Tuning a nanobody against GrlR

The target is GrlR, a negative regulator of type III secretion, from Bradyrhizobium: MRQGLYKVDFHTVHGTGCGVVYVTEGKMRGGNSAFAFIGTCTGEGDSIRVKISTERHNDDPCFKALFGLDRITLTLAGREDGDTAEFEGTALQLPGVAFRAVLSRISD

The starting nanobody is: QLQLVESGGGLVQAGGSMRLSCAASGTISDLVLGWHRQAPGKQRELVAKIIESTTRYDDSVKGRFTISRDNTKNTVYLQMNSLKVEDTAVYYCAARKWLERRPGYWGQGTQVTVSS

Here is the predicted structure of the unmutated complex.
């Protein structure tokens, strides 16, 4: 995946959210007001696989967890299309719930 | 099979505005949607795309054109402002499924002509 800072917009049937993630050398690091995003990405051609965990860093009750859990691990498959990337997959903790995300490149 | 039909094209004076519409024969909520254009003697090029609520634009139209969608009406729009003669082209509505490499559905196109 092309190195850089990305806006992340994500959703499930349980709700939506957004944040930022920096991608470099197969590492993904970012977060939003409530959660850190810590993961890896690997790719071959235009196909990308992601394993990323979310972990709450802010106890403010205004910031609700998307799945009702403060820690989840997502396994995603996706691809790049110019300055955007699309992903879908599931959380290990909730394998029956579909997760989708769009990344859009903000900066290098 | 999903069908796409563009409307709203025509003749417009440079500096003017025009709104294109694309009516789909079925549900578009799961699709990635876009507008492409082809000027005489040129290859078809992407103008704008919308992935859920995320929009991206070709540099030549950024700040002047806006793509939007109405999933309840199965309709995609392209608002074109500050039109230039070089925007003259046939404009095509296009759709693809999530994670597909290329659009699988195309409209027949609508002509936009910008006169000086």
């Amino acid at each position: 995946m092309r190195q850089g800072l990305y806006k992340v917009d994500f959703h499930t049937v349980h709700g939506t959210g957004c944040g930022v993630v920096y991608v470099t050398e197969g590492k993904m690091r970012g977060g939003n007001s409530a959660f850190a995003f810590i993961g890896t990405c690997t790719g071959e051609g235009d196909s990308i696989r992601v394993k990323i965990s979310t972990e709450r860093h802010n106890d403010d009750p205004c910031f609700k967890a998307l799945f009702g859990l403060d820690r989840i691990t997502l396994t995603l498959a996706g691809r790049e299309d110019g300055d955007t990337a699309e992903f879908e997959g599931t959380a290990l903790q909730l394998p029956g719930v579909a997760f989708r995300a769009v990344l859009s490149r903000i900066s290098d | 099979q999903l069908q796409l039909v563009e409307s709203g094209g025509g003749l417009v004076q440079a500096g003017g505005s025009m709104r294109l519409s694309c009516a789909a024969s079925g549900t578009i909520s799961d699709l990635v949607l876009g507008w492409h254009r082809q000027a005489p003697g040129k290859q078809r090029e992407l103008v704008a795309k919308i992935i859920e609520s995320t929009t991206r634009y070709d540099d030549s139209v950024k700040g002047r054109f806006t793509i939007s969608r109405d999933n309840t009406k199965n309709t995609v729009y392209l608002q074109m402002n500050s039109l230039k003669v070089e925007d003259t082209a046939v404009y095509y509505c296009a759709a693809r499924k999530w994670l597909e490499r290329r659009p699988g559905y195309w409209g027949q196109g609508t002509q936009v002509t910008v006169s000086s």

The site lies mostly on GrlR's strands, where acidic Asp81 and Glu86 sit alongside Thr84, Arg100 and Val102. Numbering is sequential along each chain, not by an antibody scheme. Every structure and outcome here is computed, not measured. Each variant adds one mutation to the working design, the best so far, and is compared with it.

What does I51V do in CDR2, where Ile51 rests against the target's Thr84, Glu86 and Val102?

Result: Predicted affinity is about the same, and Ile51 stays. Valine keeps the target's Glu86 and Val102 within reach, which seems sufficient, although binder Arg56 loses its salt bridge to target Asp83.

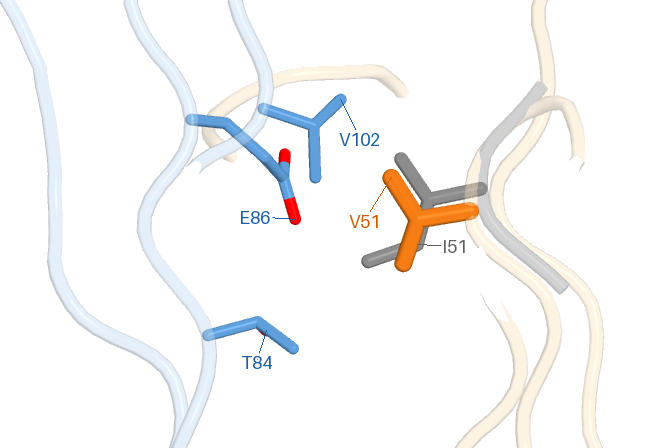
I51V, with the old side chain gray, the new one orange, and target Thr84, Glu86 and Val102 blue. Dashes in these pictures mark polar contacts in a single prediction; a bond that most other predictions lack is treated as absent in the text.

In CDR3, Trp98 lies against the target's Glu86, Arg100 and Val102. What happens with W98P?

Result: The variant is predicted to bind far worse. Proline only grazes the target, and binder Leu99 loses its backbone hydrogen bond to target Glu86. Lost surface and a constrained backbone may both contribute.

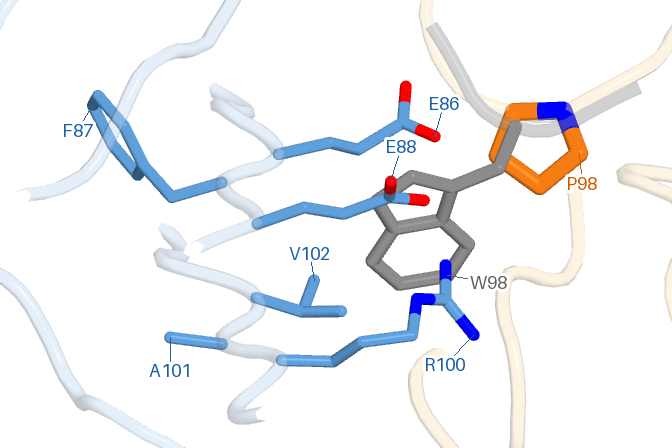
W98P beside target Glu86, Glu88, Arg100 and Val102.

How about W98E, which offers that same patch an acid?

Result: Predicted affinity decreases sharply. No reliable pose emerges, though swapping a broad ring for a negative charge near target Glu86 is plausibly unfavorable.

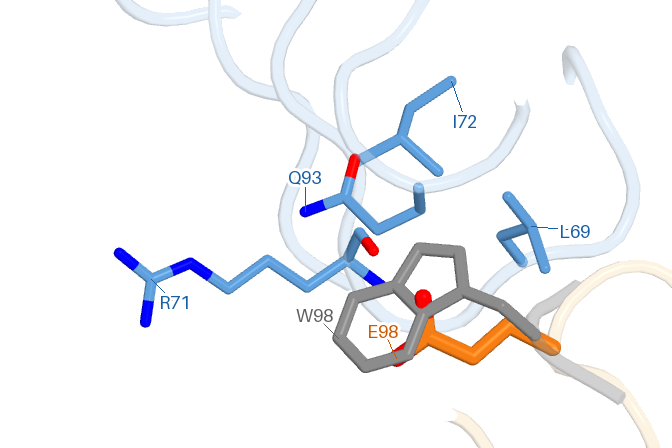
W98E, with the old binder overlaid on the new pose, near target Leu69, Arg71, Ile72 and Gln93.

What if I51Y puts a ring where isoleucine meets the target's Thr84, Glu86 and Val102?

Result: This is expected to hurt. Tyrosine reaches the target's His11 and Arg100 instead, while binder Lys49 loses its salt bridge and hydrogen bond to target Asp81. The ring may be too large for the original spot.

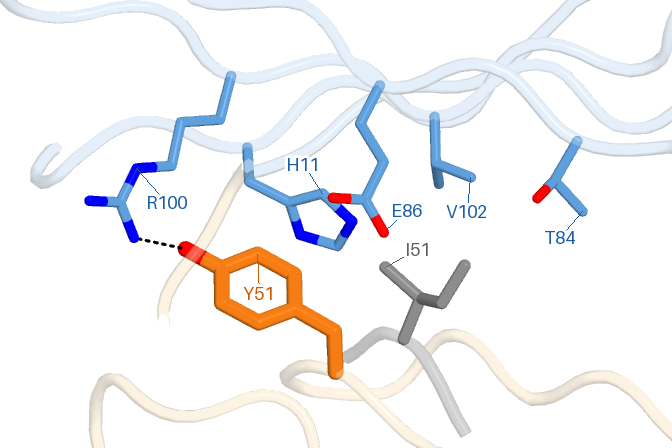
I51Y among target His11, Thr84, Glu86, Arg100 and Val102.

How does W98F fare, with a smaller ring against the target's Glu86, Arg100 and Val102?

Result: It is predicted to bind better and becomes the working design. Phenylalanine keeps those contacts and adds target Phe87, suggesting a snugger fit.

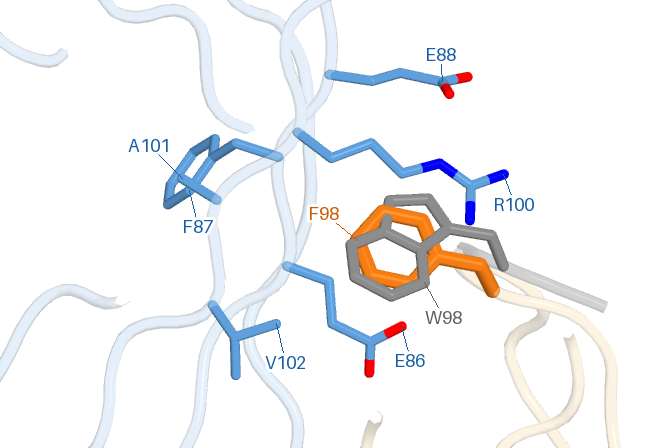
W98F with target Glu86, Phe87, Arg100 and Val102.

Glu52 in CDR2 now only skims the target's Arg100 and Val102. What does E52A change?

Result: Predicted binding is essentially unchanged, so Glu52 stays. Alanine just brushes target His11, and neither side chain appears to contribute much.

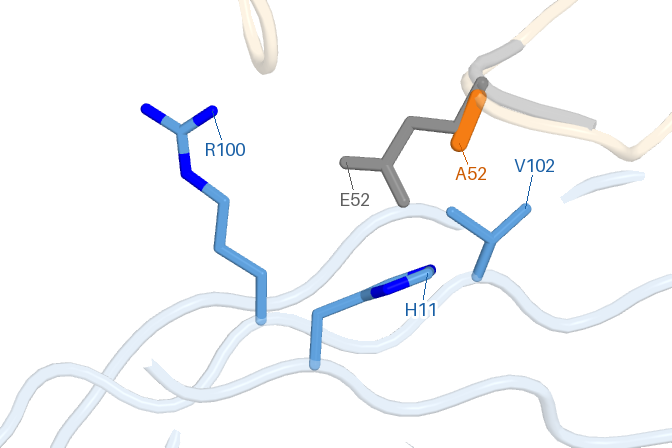
E52A near target His11, Arg100 and Val102.

Arg96 in CDR3 forms salt bridges with the target's Asp81 and Glu86. What follows from R96Y?

Result: The mutation is predicted to destabilize the complex greatly. The binder cannot be placed with confidence, probably because neutral tyrosine cannot replace the charge pairing.

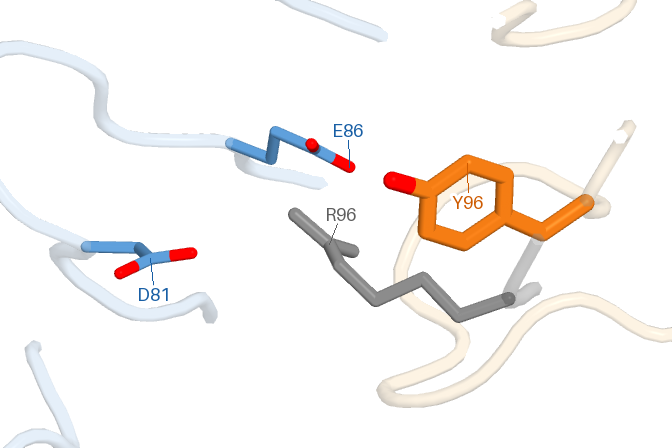
R96Y beside target Asp81 and Glu86.

Binder Phe98 contacts the target's Glu86, Phe87, Arg100 and Val102. What if F98Y adds a hydroxyl?

Result: Predicted affinity falls steeply. Tyrosine loses the target's Phe87 and Val102, and binder Lys49 and Ile51 no longer pack against target Thr84. Accommodating the hydroxyl may shift the binder.

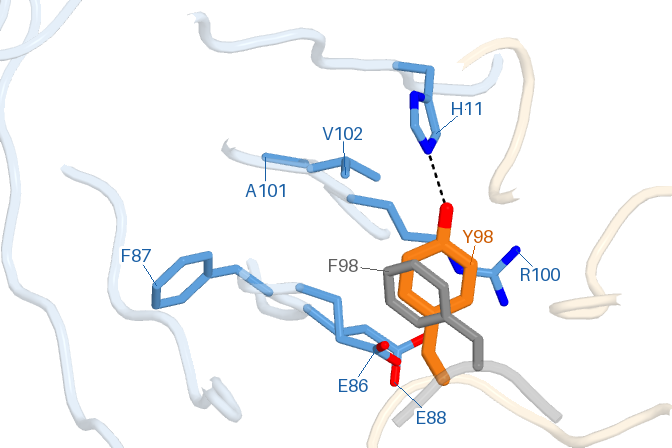
F98Y with target Glu86, Phe87, Arg100 and Val102.

And F98L, which replaces the ring on that patch with a branched hydrophobic chain?

Result: This variant is also predicted to bind far worse. Leucine picks up target Glu88 but gives up Phe87 and Val102, and the same packing against target Thr84 disappears. A new salt bridge from binder Asp30 to target Arg100 does not compensate. Shape seems to matter beyond hydrophobicity.

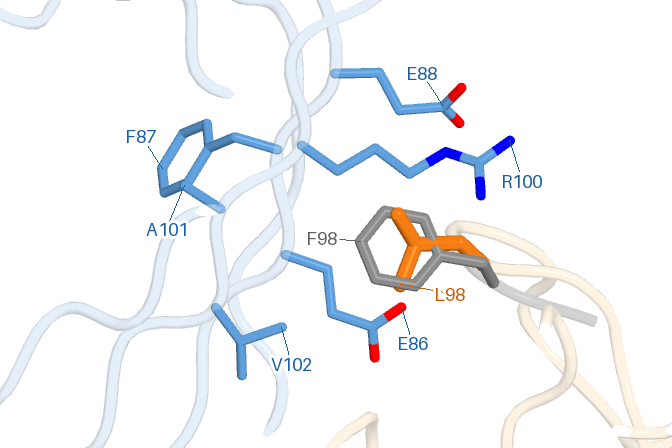
F98L with target Glu86, Phe87, Glu88, Arg100 and Val102.

What does E52R do, reversing the charge of a residue that lightly touches the target's Arg100 and Val102?

Result: Predicted affinity increases, and Arg52 joins the working design. It lies against target His11 and hydrogen bonds to it, likely thanks to its long reach and polar tip.

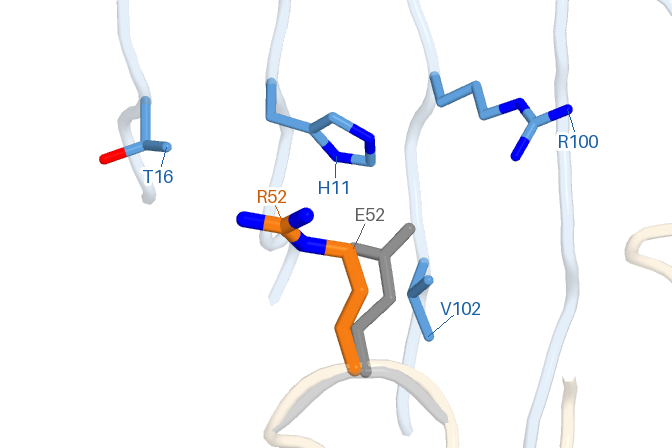
E52R near target His11, Thr16, Arg100 and Val102.

With binder Arg52 bonded to target His11, how does the shorter polar side chain of R52S compare?

Result: It is predicted to weaken binding. Serine hardly reaches that histidine, supporting the idea that length matters.

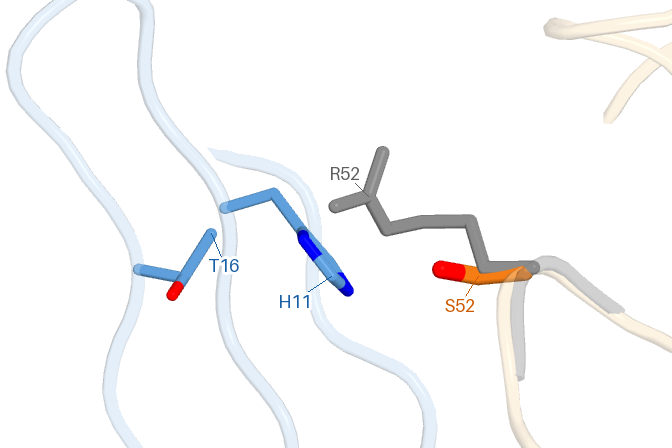
R52S beside target His11 and Thr16.

Leu99 in CDR3 sits against the target's Gly78 and Glu86, and its backbone hydrogen bonds to target Arg79 and Glu86. What comes of L99V?

Result: The variant is predicted to bind worse. Valine keeps those contacts and adds the target's Phe87 and Glu88, but binder Arg96 loses its salt bridge to target Asp81, and binder Arg56 its hydrogen bond to target Arg105. Those losses may outweigh the extra packing.

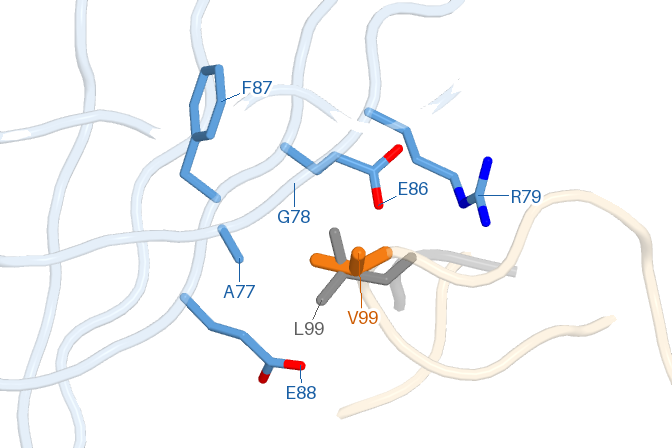
L99V among target Gly78, Arg79, Glu86, Phe87 and Glu88.

What if L99Y instead enlarges the side chain lying on the target's Gly78 and Glu86?

Result: This is expected to hurt badly. Tyrosine settles along target Ala77, Gly78 and Arg79 and loses the backbone bond to Arg79. Binder Lys49 and Ile51 stop packing against target Thr84, suggesting that the bulk displaces CDR2.

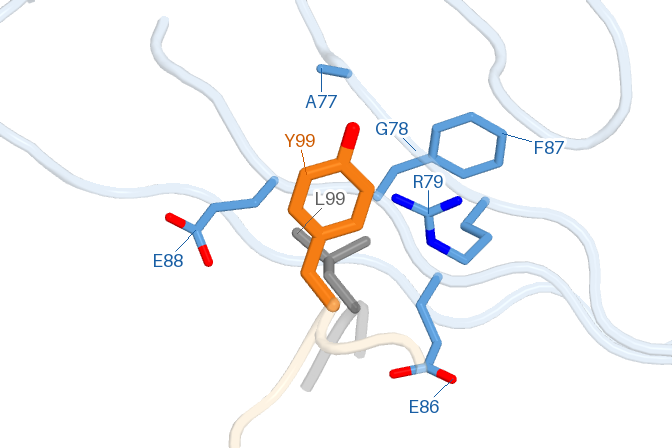
L99Y among target Ala77, Gly78, Arg79 and Glu86.

Val32 in CDR1 makes glancing contact with target Glu86. What does a positive charge do here, as V32K?

Result: Predicted binding is far weaker. With no dependable pose, contacts cannot explain why, though lysine may simply lack room.

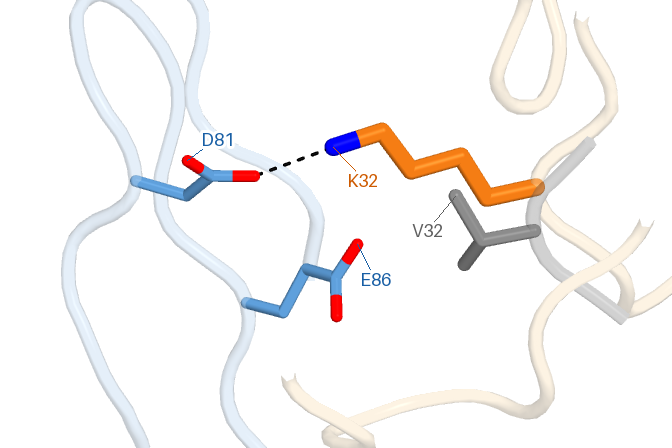
V32K near target Asp81 and Glu86.

Thr54 in CDR2 leans on target Val102. How does T54F play out?

Result: It is predicted to destabilize the complex substantially. The ring moves onto the target's Thr84 and Ser104, apparently crowding out binder Ile51 and Arg56, which both lose contact with that threonine.

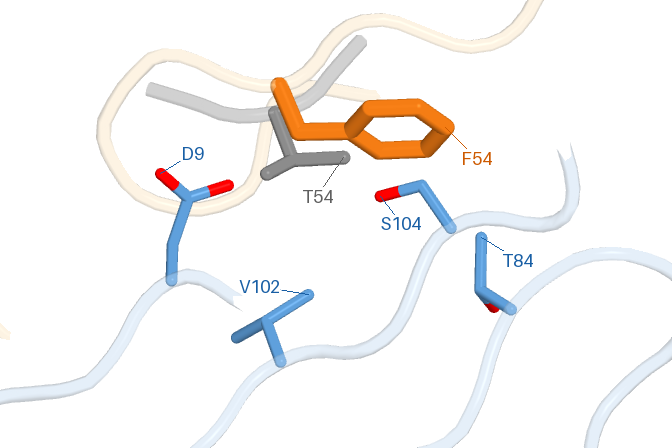
T54F with target Asp9, Thr84, Val102 and Ser104.

Glu100 in CDR3 only brushes target Arg79. What happens when E100G removes its side chain?

Result: The mutation is predicted to strengthen binding and is kept. The backbone of Gly100 hydrogen bonds to target Arg79, while binder Leu99 no longer does. Glycine's flexibility may help the loop settle, and shedding an acid may suit this acidic site.

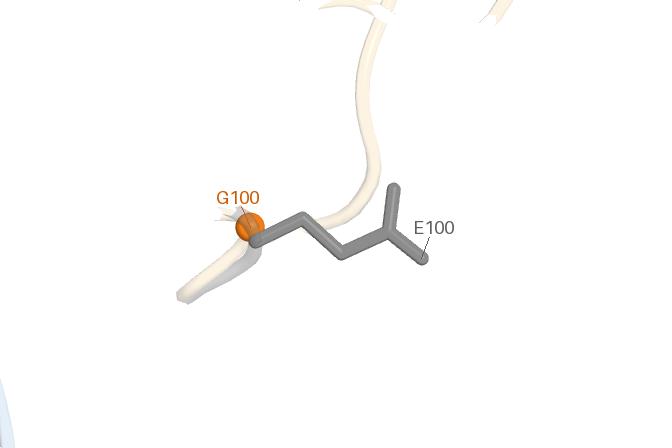
Close-up of E100G in the binder.

The best design carries W98F, E52R and E100G, and is predicted to bind far better than the start, with a confidently modelled interface: QLQLVESGGGLVQAGGSMRLSCAASGTISDLVLGWHRQAPGKQRELVAKIIRSTTRYDDSVKGRFTISRDNTKNTVYLQMNSLKVEDTAVYYCAARKFLGRRPGYWGQGTQVTVSS

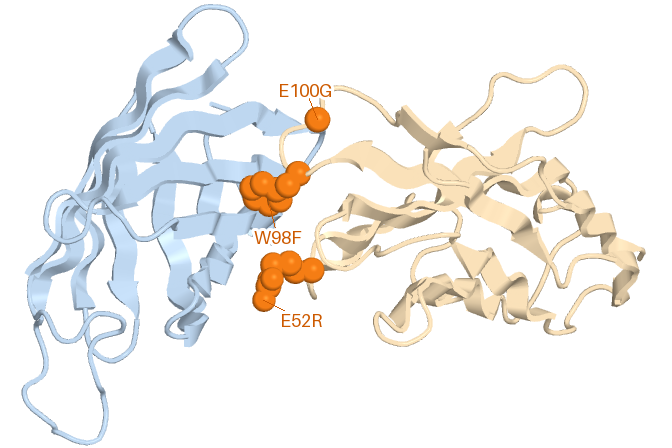
The final complex, with the target pale blue, the binder pale orange and the mutated positions as orange spheres.

The predictions favor a binder that meets GrlR's acids with well-placed positive charges: Lys49 at target Asp81, Arg96 at target Asp81 and Glu86, and Arg101 at target Asp46. Of these, only Arg96 is tested by mutation. They also favor closely fitted packing, with phenylalanine at binder position 98, leucine at 99, isoleucine or valine at 51 and a compact threonine at 54. Around that core, they prefer arginine at 52 to reach target His11, and glycine at 100 beside target Arg79.

The changes to avoid are aromatic rings at binder positions 51, 54, 96 and 99, lysine at 32, and even near relatives such as tyrosine or leucine at 98 and valine at 99. In these models, a new contact often fails to pay off when it loosens the binder's hold on the target's Asp81 and Thr84.